Nanobody design against a Jiangella DUF397 protein

The target is a DUF397 domain-containing protein from Jiangella, possibly one domain of a longer chain. The site spans several strands and their adjoining loops, with a mix of aromatic and charged side chains.

Target sequence: MSGQRTPDACPVKWCDETPADHFGRHRQYVGEVQFDGRQPVTSIHVGLEAPQDAARPVLVVTVAAARPSRYQAAELSWEQADELAAMLTGAGKRWRA

Starting nanobody: DVQLVESGGGLVQAGGSLRVSCAASGRTSSIYPMGWFRQAPGKEREFVAAIILSPRITYYADSVKGRFTISRDSAKNTVYLQMNSLKPEDTAVYYCAADSAYEYDFESGPDEFEYWGQGTQVTVSS

Here is the predicted structure of the unmutated complex.
Amino acid sequence: MSGQRTPDACPVKWCDETPADHFGRHRQYVGEVQFDGRQPVTSIHVGLEAPQDAARPVLVVTVAAARPSRYQAAELSWEQADELAAMLTGAGKRWRA
Amino acid sequence: DVQLVESGGGLVQAGGSLRVSCAASGRTSSIYPMGWFRQAPGKEREFVAAIILSPRITYYADSVKGRFTISRDSAKNTVYLQMNSLKPEDTAVYYCAADSAYEYDFESGPDEFEYWGQGTQVTVSS
Repeated sequence: MSGQRTPDACPVKWCDETPADHFGRHRQYVGEVQFDGRQPVTSIHVGLEAPQDAARPVLVVTVAAARPSRYQAAELSWEQADELAAMLTGAGKRWRA
Repeated sequence: DVQLVESGGGLVQAGGSLRVSCAASGRTSSIYPMGWFRQAPGKEREFVAAIILSPRITYYADSVKGRFTISRDSAKNTVYLQMNSLKPEDTAVYYCAADSAYEYDFESGPDEFEYWGQGTQVTVSS
């Protein structure tokens, strides 16, 4: 009974959720790109998710918008995540000064 | 199966505050968006506020922006709606709703949410 972690910390080290019951999933915030209001999209979020009994997380990308309020998310395999990263990096190297 | 139970409704004077709660149980790992809709007598059910559980994005109807705050309890499978600066026009039955979809347009109306609570009455007296 002694030696329990505090109730504020998830026992899964990569998870940044507060413990107890995080709606049945472990999650970690990875990052986001914020938009400045010149378009309906407000942000693109990247996070990790896993069910509590899963061994490894998947990457989840969410595009959020306002007016209208809507969102769309996709799970990426690590292969898909690598592919997307390569496309973004390649375009940036080609066209940025 | 997901079960949603609202609580915290009641009677409050105009200008006052009230917090309603929604506890989720069952297959909660299937929940992606979760939120609140309301229905006043003689009116259609309308969107109030929603939270996407990851990445914790919130949405509000224009009529409640700046007055209502949706939040998630870090220690429970519970979502709260804090209602401040209440007006008689806010009088309604408030329903908690949840869905499993990776997409939603909150202006398309409530019929597309899969799970619903039974509602809690909020009455704002003038």

All structures are models, and every binding outcome is a prediction drawn from them rather than a measurement. Residues are numbered sequentially along each chain, without an antibody scheme. Mutations are always in the binder, and each step is compared with the current lead, initially the starting nanobody.

The first step puts serine in place of Pro55 in CDR2, which touches target His45 and Thr62, and methionine in place of Tyr104 in CDR3, which lies against target Tyr71. The variant shows far better predicted binding and becomes the current lead. Ser55 keeps only the His45 contact, while Met104 retains both the packing and a backbone hydrogen bond with Tyr71. The contacts do not explain so large a gain.

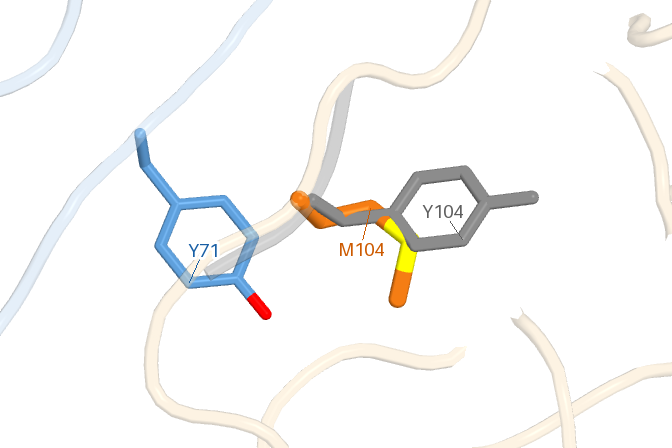
Methionine in place of Tyr104 beside target Tyr71, with the old side chain gray, the new one orange and target residues blue. Throughout, dashed lines are the polar contacts of just the one model drawn; a bond that most other predictions lack is treated as absent in the text.

Next come leucine in place of Ile52 and serine in place of Ala101. The former residue packs against target Tyr71, and the latter hydrogen-bonds to it through the backbone. Predicted affinity rises, and both mutations are kept. Those contacts persist, and binder Ser54 gains a hydrogen bond to target Arg27, perhaps because CDR2 settles differently.

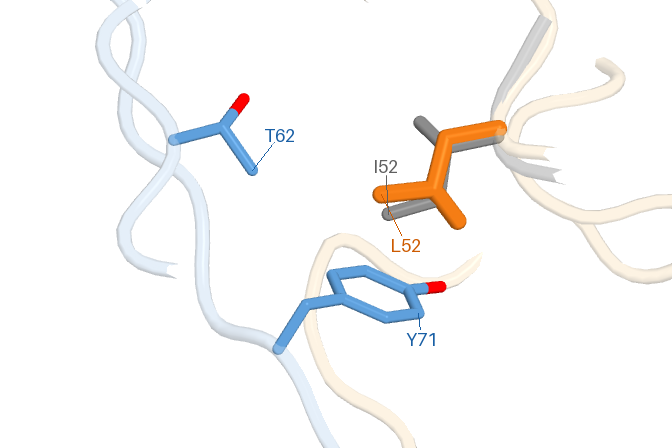
Leucine in place of Ile52, near target Thr62 and Tyr71.

Carrying leucine in place of Ser55, which touches target His45, and arginine in place of Glu103, which touches target Gln72, the binder is predicted to interact more weakly than the current lead. Arg103 still reaches Gln72, but Leu55 finds no stable partner. The lost contact or the charge reversal could be responsible.

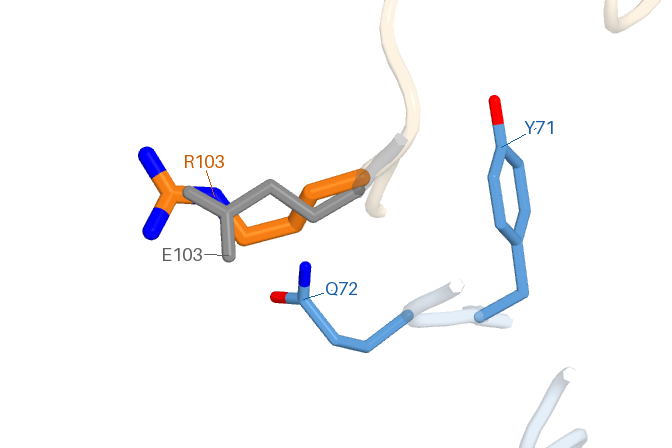
Arginine in place of Glu103, near target Tyr71 and Gln72.

The next step tries lysine in place of Pro33, a CDR1 residue against target Tyr71, and histidine in place of Tyr102, which bonds to target Ala73 and Glu75. In the model, this variant seems to bind far less strongly. His102 keeps those bonds and Lys33 adds one to Tyr71, but binder Thr28 and Ser29 lose theirs to the backbone of target Phe23. Removing the rigid proline may unsettle CDR1.

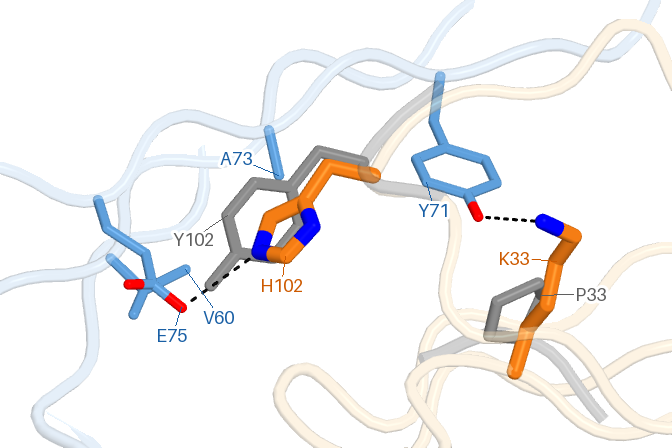
Histidine in place of Tyr102 and lysine in place of Pro33, with target Val60, Tyr71, Ala73 and Glu75.

Arginine in place of Tyr32 is then paired with phenylalanine in place of Tyr59. Tyr32 contacts target Thr62, Tyr71 and Ala73, while Tyr59 touches target Ser69 and hydrogen-bonds to the Arg70 backbone. The variant shows better predicted binding and becomes the current lead. Arg32 trades the old contacts for a salt bridge with target Glu49, despite sitting near target Arg25. Phe59, lacking the hydroxyl, extends its packing to target Ala64 and Tyr71. Either the charge pairing or the broader nonpolar contact could account for the gain.

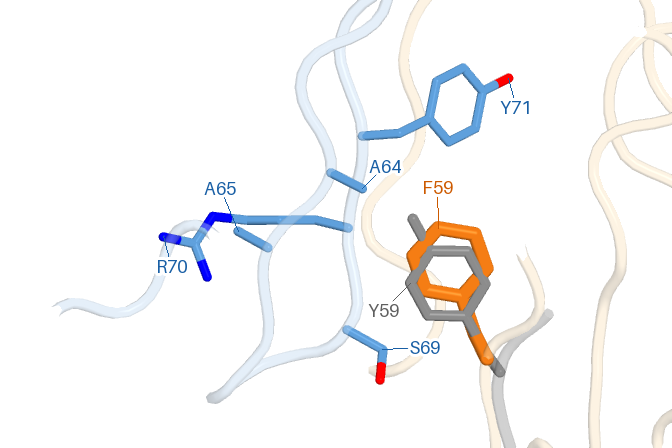
Phenylalanine in place of Tyr59, among target Ala64, Ser69, Arg70 and Tyr71.

Another step puts aspartate in place of Ser54, which hydrogen-bonds to target Arg27 and Glu49, and leucine in place of Ser55, beside target His45. The result is a predicted loss of affinity. Leu55 packs against His45 and Thr62 this time, but Asp54 loses both bonds and brings a negative charge close to Glu49, which probably repels it.

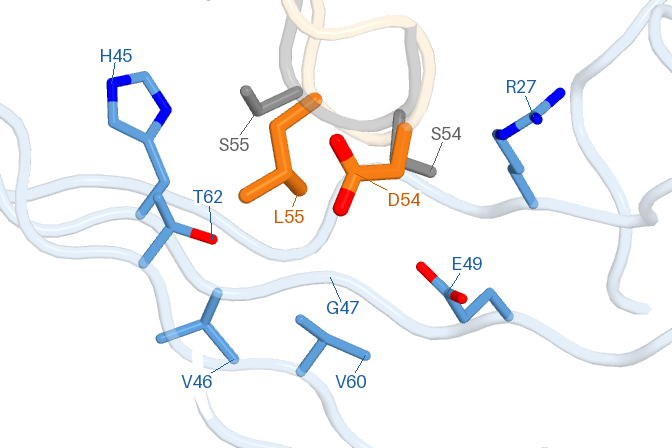
Aspartate in place of Ser54 and leucine in place of Ser55, near target Arg27, His45, Glu49 and Thr62.

With proline in place of Leu52, against target Tyr71, and aspartate in place of Ser55, against target His45, the modelled interaction is far weaker than the current lead's. Pro52 still touches Tyr71, but Asp55 has no lasting contact, and CDR1 loses bonds to target Phe23. Proline may distort the backbone where CDR2 begins.

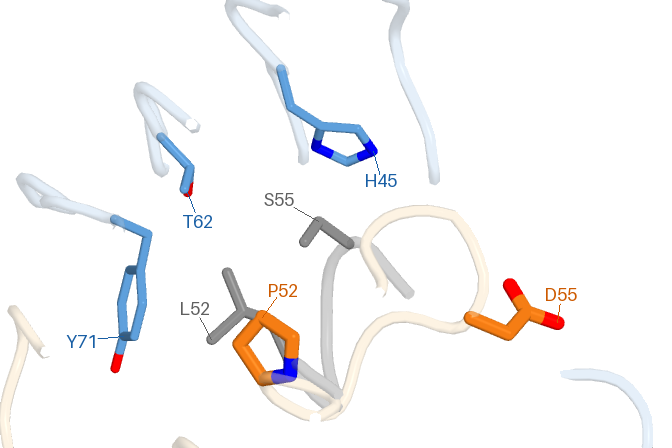
Proline in place of Leu52 and aspartate in place of Ser55, with target His45, Thr62 and Tyr71.

Next are phenylalanine in place of Leu53, which rests on target Phe23, and valine in place of Asp105, which touches target Pro68. The variant seems, by prediction, to bind less strongly. Both positions keep their partners, with Phe53 adding a backbone bond to target Arg27 and Val105 reaching target Arg70. However, binder Thr28, Met34 and Ser54 each lose a contact, suggesting that the larger ring displaces its neighbors.

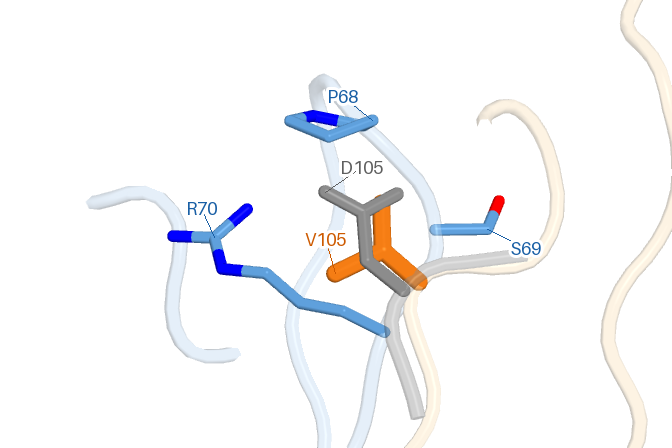
Valine in place of Asp105, near target Pro68, Ser69 and Arg70.

Glutamine goes in place of Ser29, whose backbone bonds to target Phe23 and Arg25, along with lysine in place of Leu53, on Phe23. The variant shows far poorer predicted binding. Gln29 only grazes the target, and Lys53 exchanges nonpolar packing for a position near the positive target Arg27. Both changes plausibly hurt.

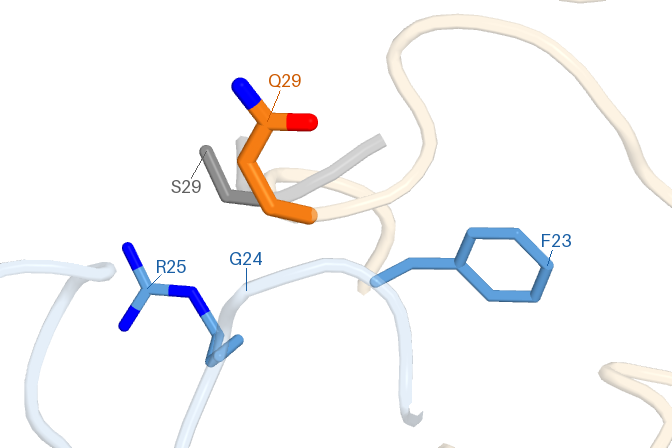
Glutamine in place of Ser29, beside target Phe23, Gly24 and Arg25.

The following step puts asparagine in place of Asp105 and tyrosine in place of Glu107, both CDR3 neighbors of target Pro68. Predicted affinity is about level, and the current lead stays. Tyr107 keeps the Pro68 contact, while Asn105 makes only glancing ones. Neither negative charge appears essential.

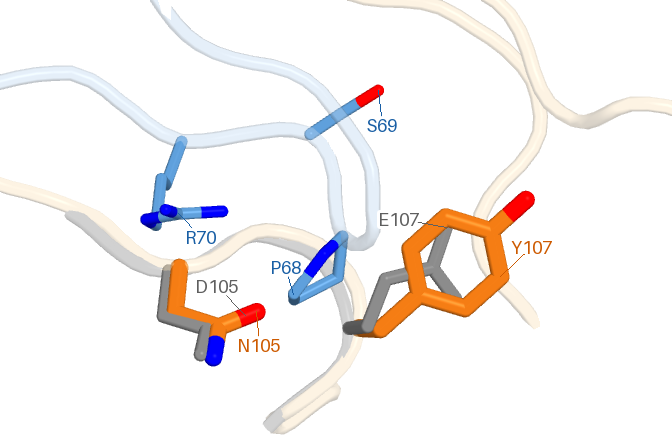
Asparagine in place of Asp105 and tyrosine in place of Glu107, with target Pro68, Ser69 and Arg70.

Carrying glycine in place of Ser54, the partner of target Arg27 and Glu49, and tryptophan in place of Met104, on target Tyr71, the binder forms a weaker predicted interaction. Trp104 preserves the methionine's contacts, but Gly54 has no hydroxyl and hardly reaches either charged residue, the likelier cost.

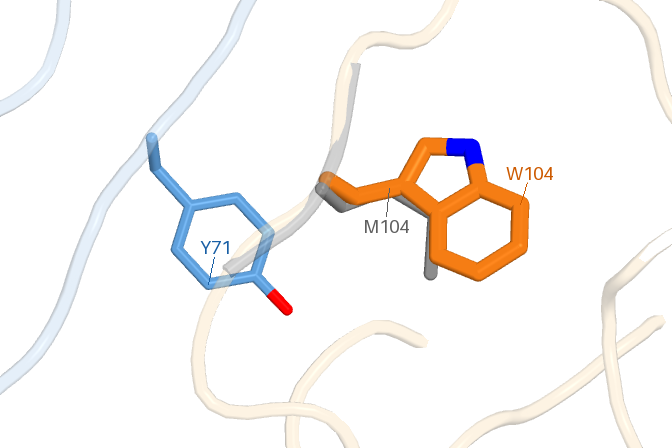
Tryptophan in place of Met104, beside target Tyr71.

Then come tyrosine in place of Phe59, which packs against target Ala64 and Ser69 through Tyr71, and arginine in place of Tyr102, which bonds to target Ala73 and Glu75. It seems from the model that this variant binds less strongly. Arg102 forms a salt bridge with Glu75, while Tyr59 regains its hydrogen bond but leaves Ala64 and Tyr71. Packing may matter more than that bond, though losing the ring at 102 could also contribute.

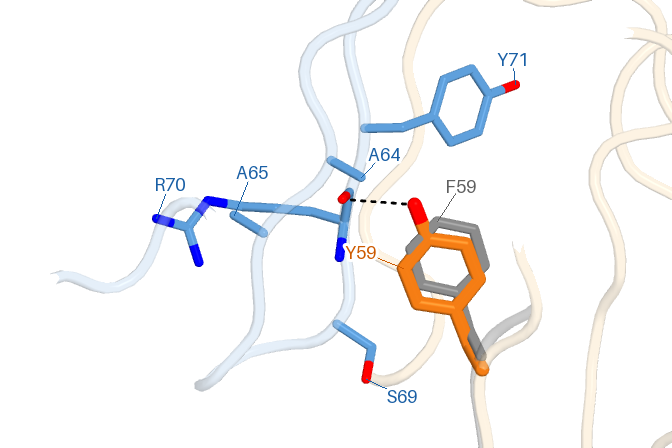
Tyrosine in place of Phe59, among target Ala64, Ser69, Arg70 and Tyr71.

Proline returns in place of Ser55, by target His45, together with leucine in place of Met104, on target Tyr71. The variant shows poorer predicted binding. Leu104 keeps the Tyr71 contacts and Pro55 regains target Thr62, but binder Ser54 loses its bond to target Arg27. A stiffer CDR2 may position that serine less well.

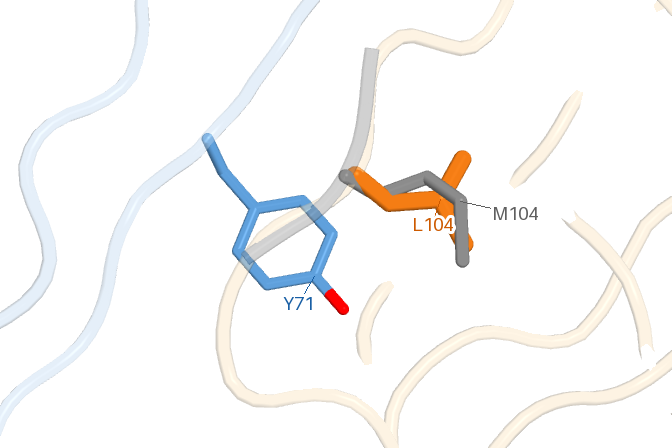
Leucine in place of Met104, beside target Tyr71.

Valine in place of Leu52, on target Tyr71, is combined with phenylalanine in place of Glu107, on target Pro68. Affinity is predicted to fall. Both contacts survive, but binder Ser54 loses its bond to target Arg27 and binder Asp105 leaves Pro68. A β-branched residue at 52 may shift CDR2, consistent with the bond's absence under the original isoleucine.

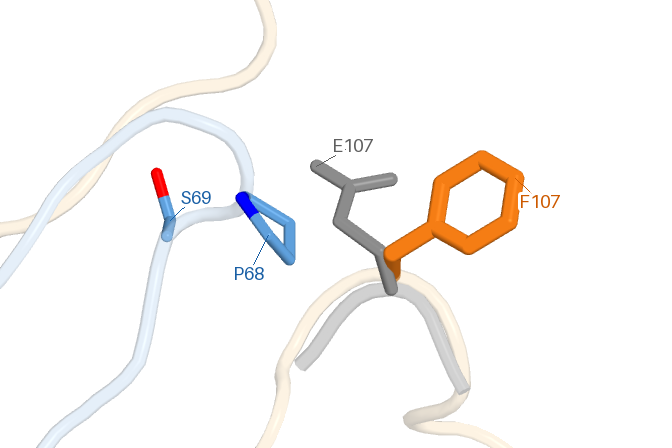
Phenylalanine in place of Glu107, near target Pro68 and Ser69.

With valine in place of Pro33 and isoleucine in place of Leu52, both neighbors of target Tyr71, the computed interaction is weaker than the current lead's. Both still touch Tyr71, yet binder Ala24, Thr28 and Ser29 lose contacts with target Phe23. As with lysine at 33, this suggests that proline helps shape CDR1.

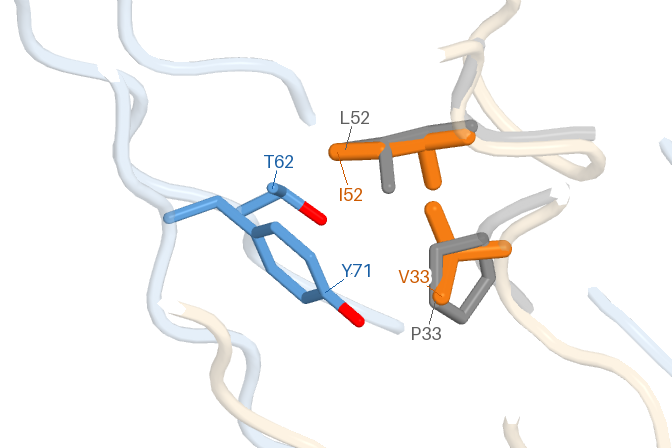
Isoleucine in place of Leu52 and valine in place of Pro33, near target Thr62 and Tyr71.

A further step puts phenylalanine in place of Leu53, on target Phe23, and tyrosine in place of Ser55, on target His45. The modelled variant appears to bind less strongly. Tyr55 moves to target Gln28, Tyr29 and Gly47. Phe53 stays on Phe23, but binder Ala24, Thr28 and Met34 lose contacts there, again suggesting crowding.

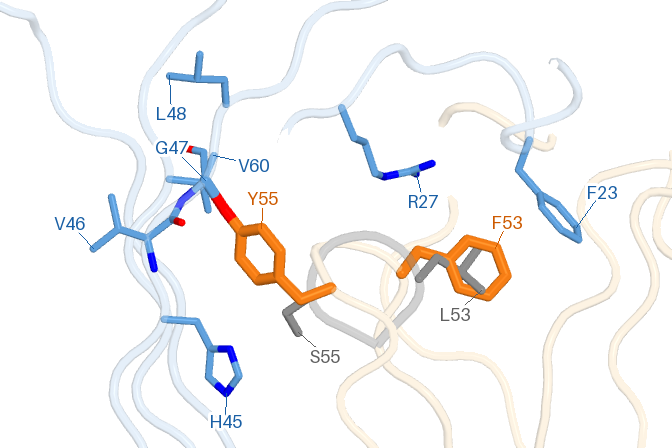
Tyrosine in place of Ser55 and phenylalanine in place of Leu53, with target Phe23, Arg27, His45 and Gly47.

Lysine goes in place of both Ser55, beside target His45, and Tyr102, bonded to target Ala73 and Glu75. The variant shows poorer predicted binding. Lys55 still touches His45 and Lys102 forms a salt bridge with Glu75, but CDR1 loses hydrogen bonds to target Phe23 and Arg25. The new charge pair apparently does not compensate.

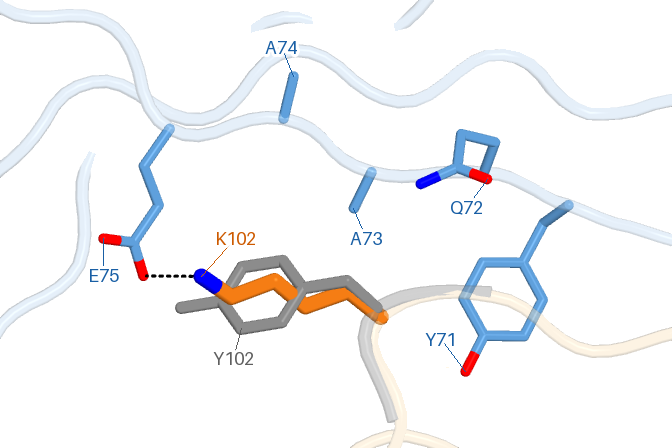
Lysine in place of Tyr102, near target Ala73 and Glu75.

The best design overall is the lead from the fifth step, with Arg32, Leu52, Ser55, Phe59, Ser101 and Met104. It is predicted to bind far better than the starting nanobody, with a confidently modelled interface.

Final nanobody: DVQLVESGGGLVQAGGSLRVSCAASGRTSSIRPMGWFRQAPGKEREFVAAILLSSRITFYADSVKGRFTISRDSAKNTVYLQMNSLKPEDTAVYYCAADSSYEMDFESGPDEFEYWGQGTQVTVSS

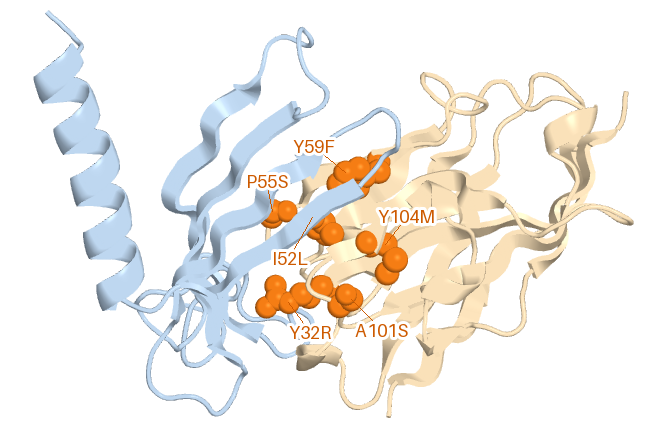
The final complex, with the target pale blue, the binder pale orange and side chains that differ from the start as orange spheres.

The predictions favor a binder that holds both target Tyr71 and target Phe23. Around Tyr71, they favor Pro33, Leu52, Phe59 and Met104, with the CDR3 backbone at 102, 104 and 106 hydrogen-bonded along target Ala73, Tyr71 and Ser69. Around Phe23, they favor Leu53 and the CDR1 bonds from Thr28 and Ser29. Target Glu49 is well served by a positive Arg32 and the small hydroxyl of Ser54, which also reaches target Arg27. Serine is preferred at 55 and tyrosine at 102, while 105 and 107 appear more tolerant.

The predictions disfavor negative charge at 54, positive charge or extra bulk at 53, larger residues at 55, proline or β-branching at 52, and replacing Pro33. Because every mutation is tested in a pair, these individual preferences remain inferences.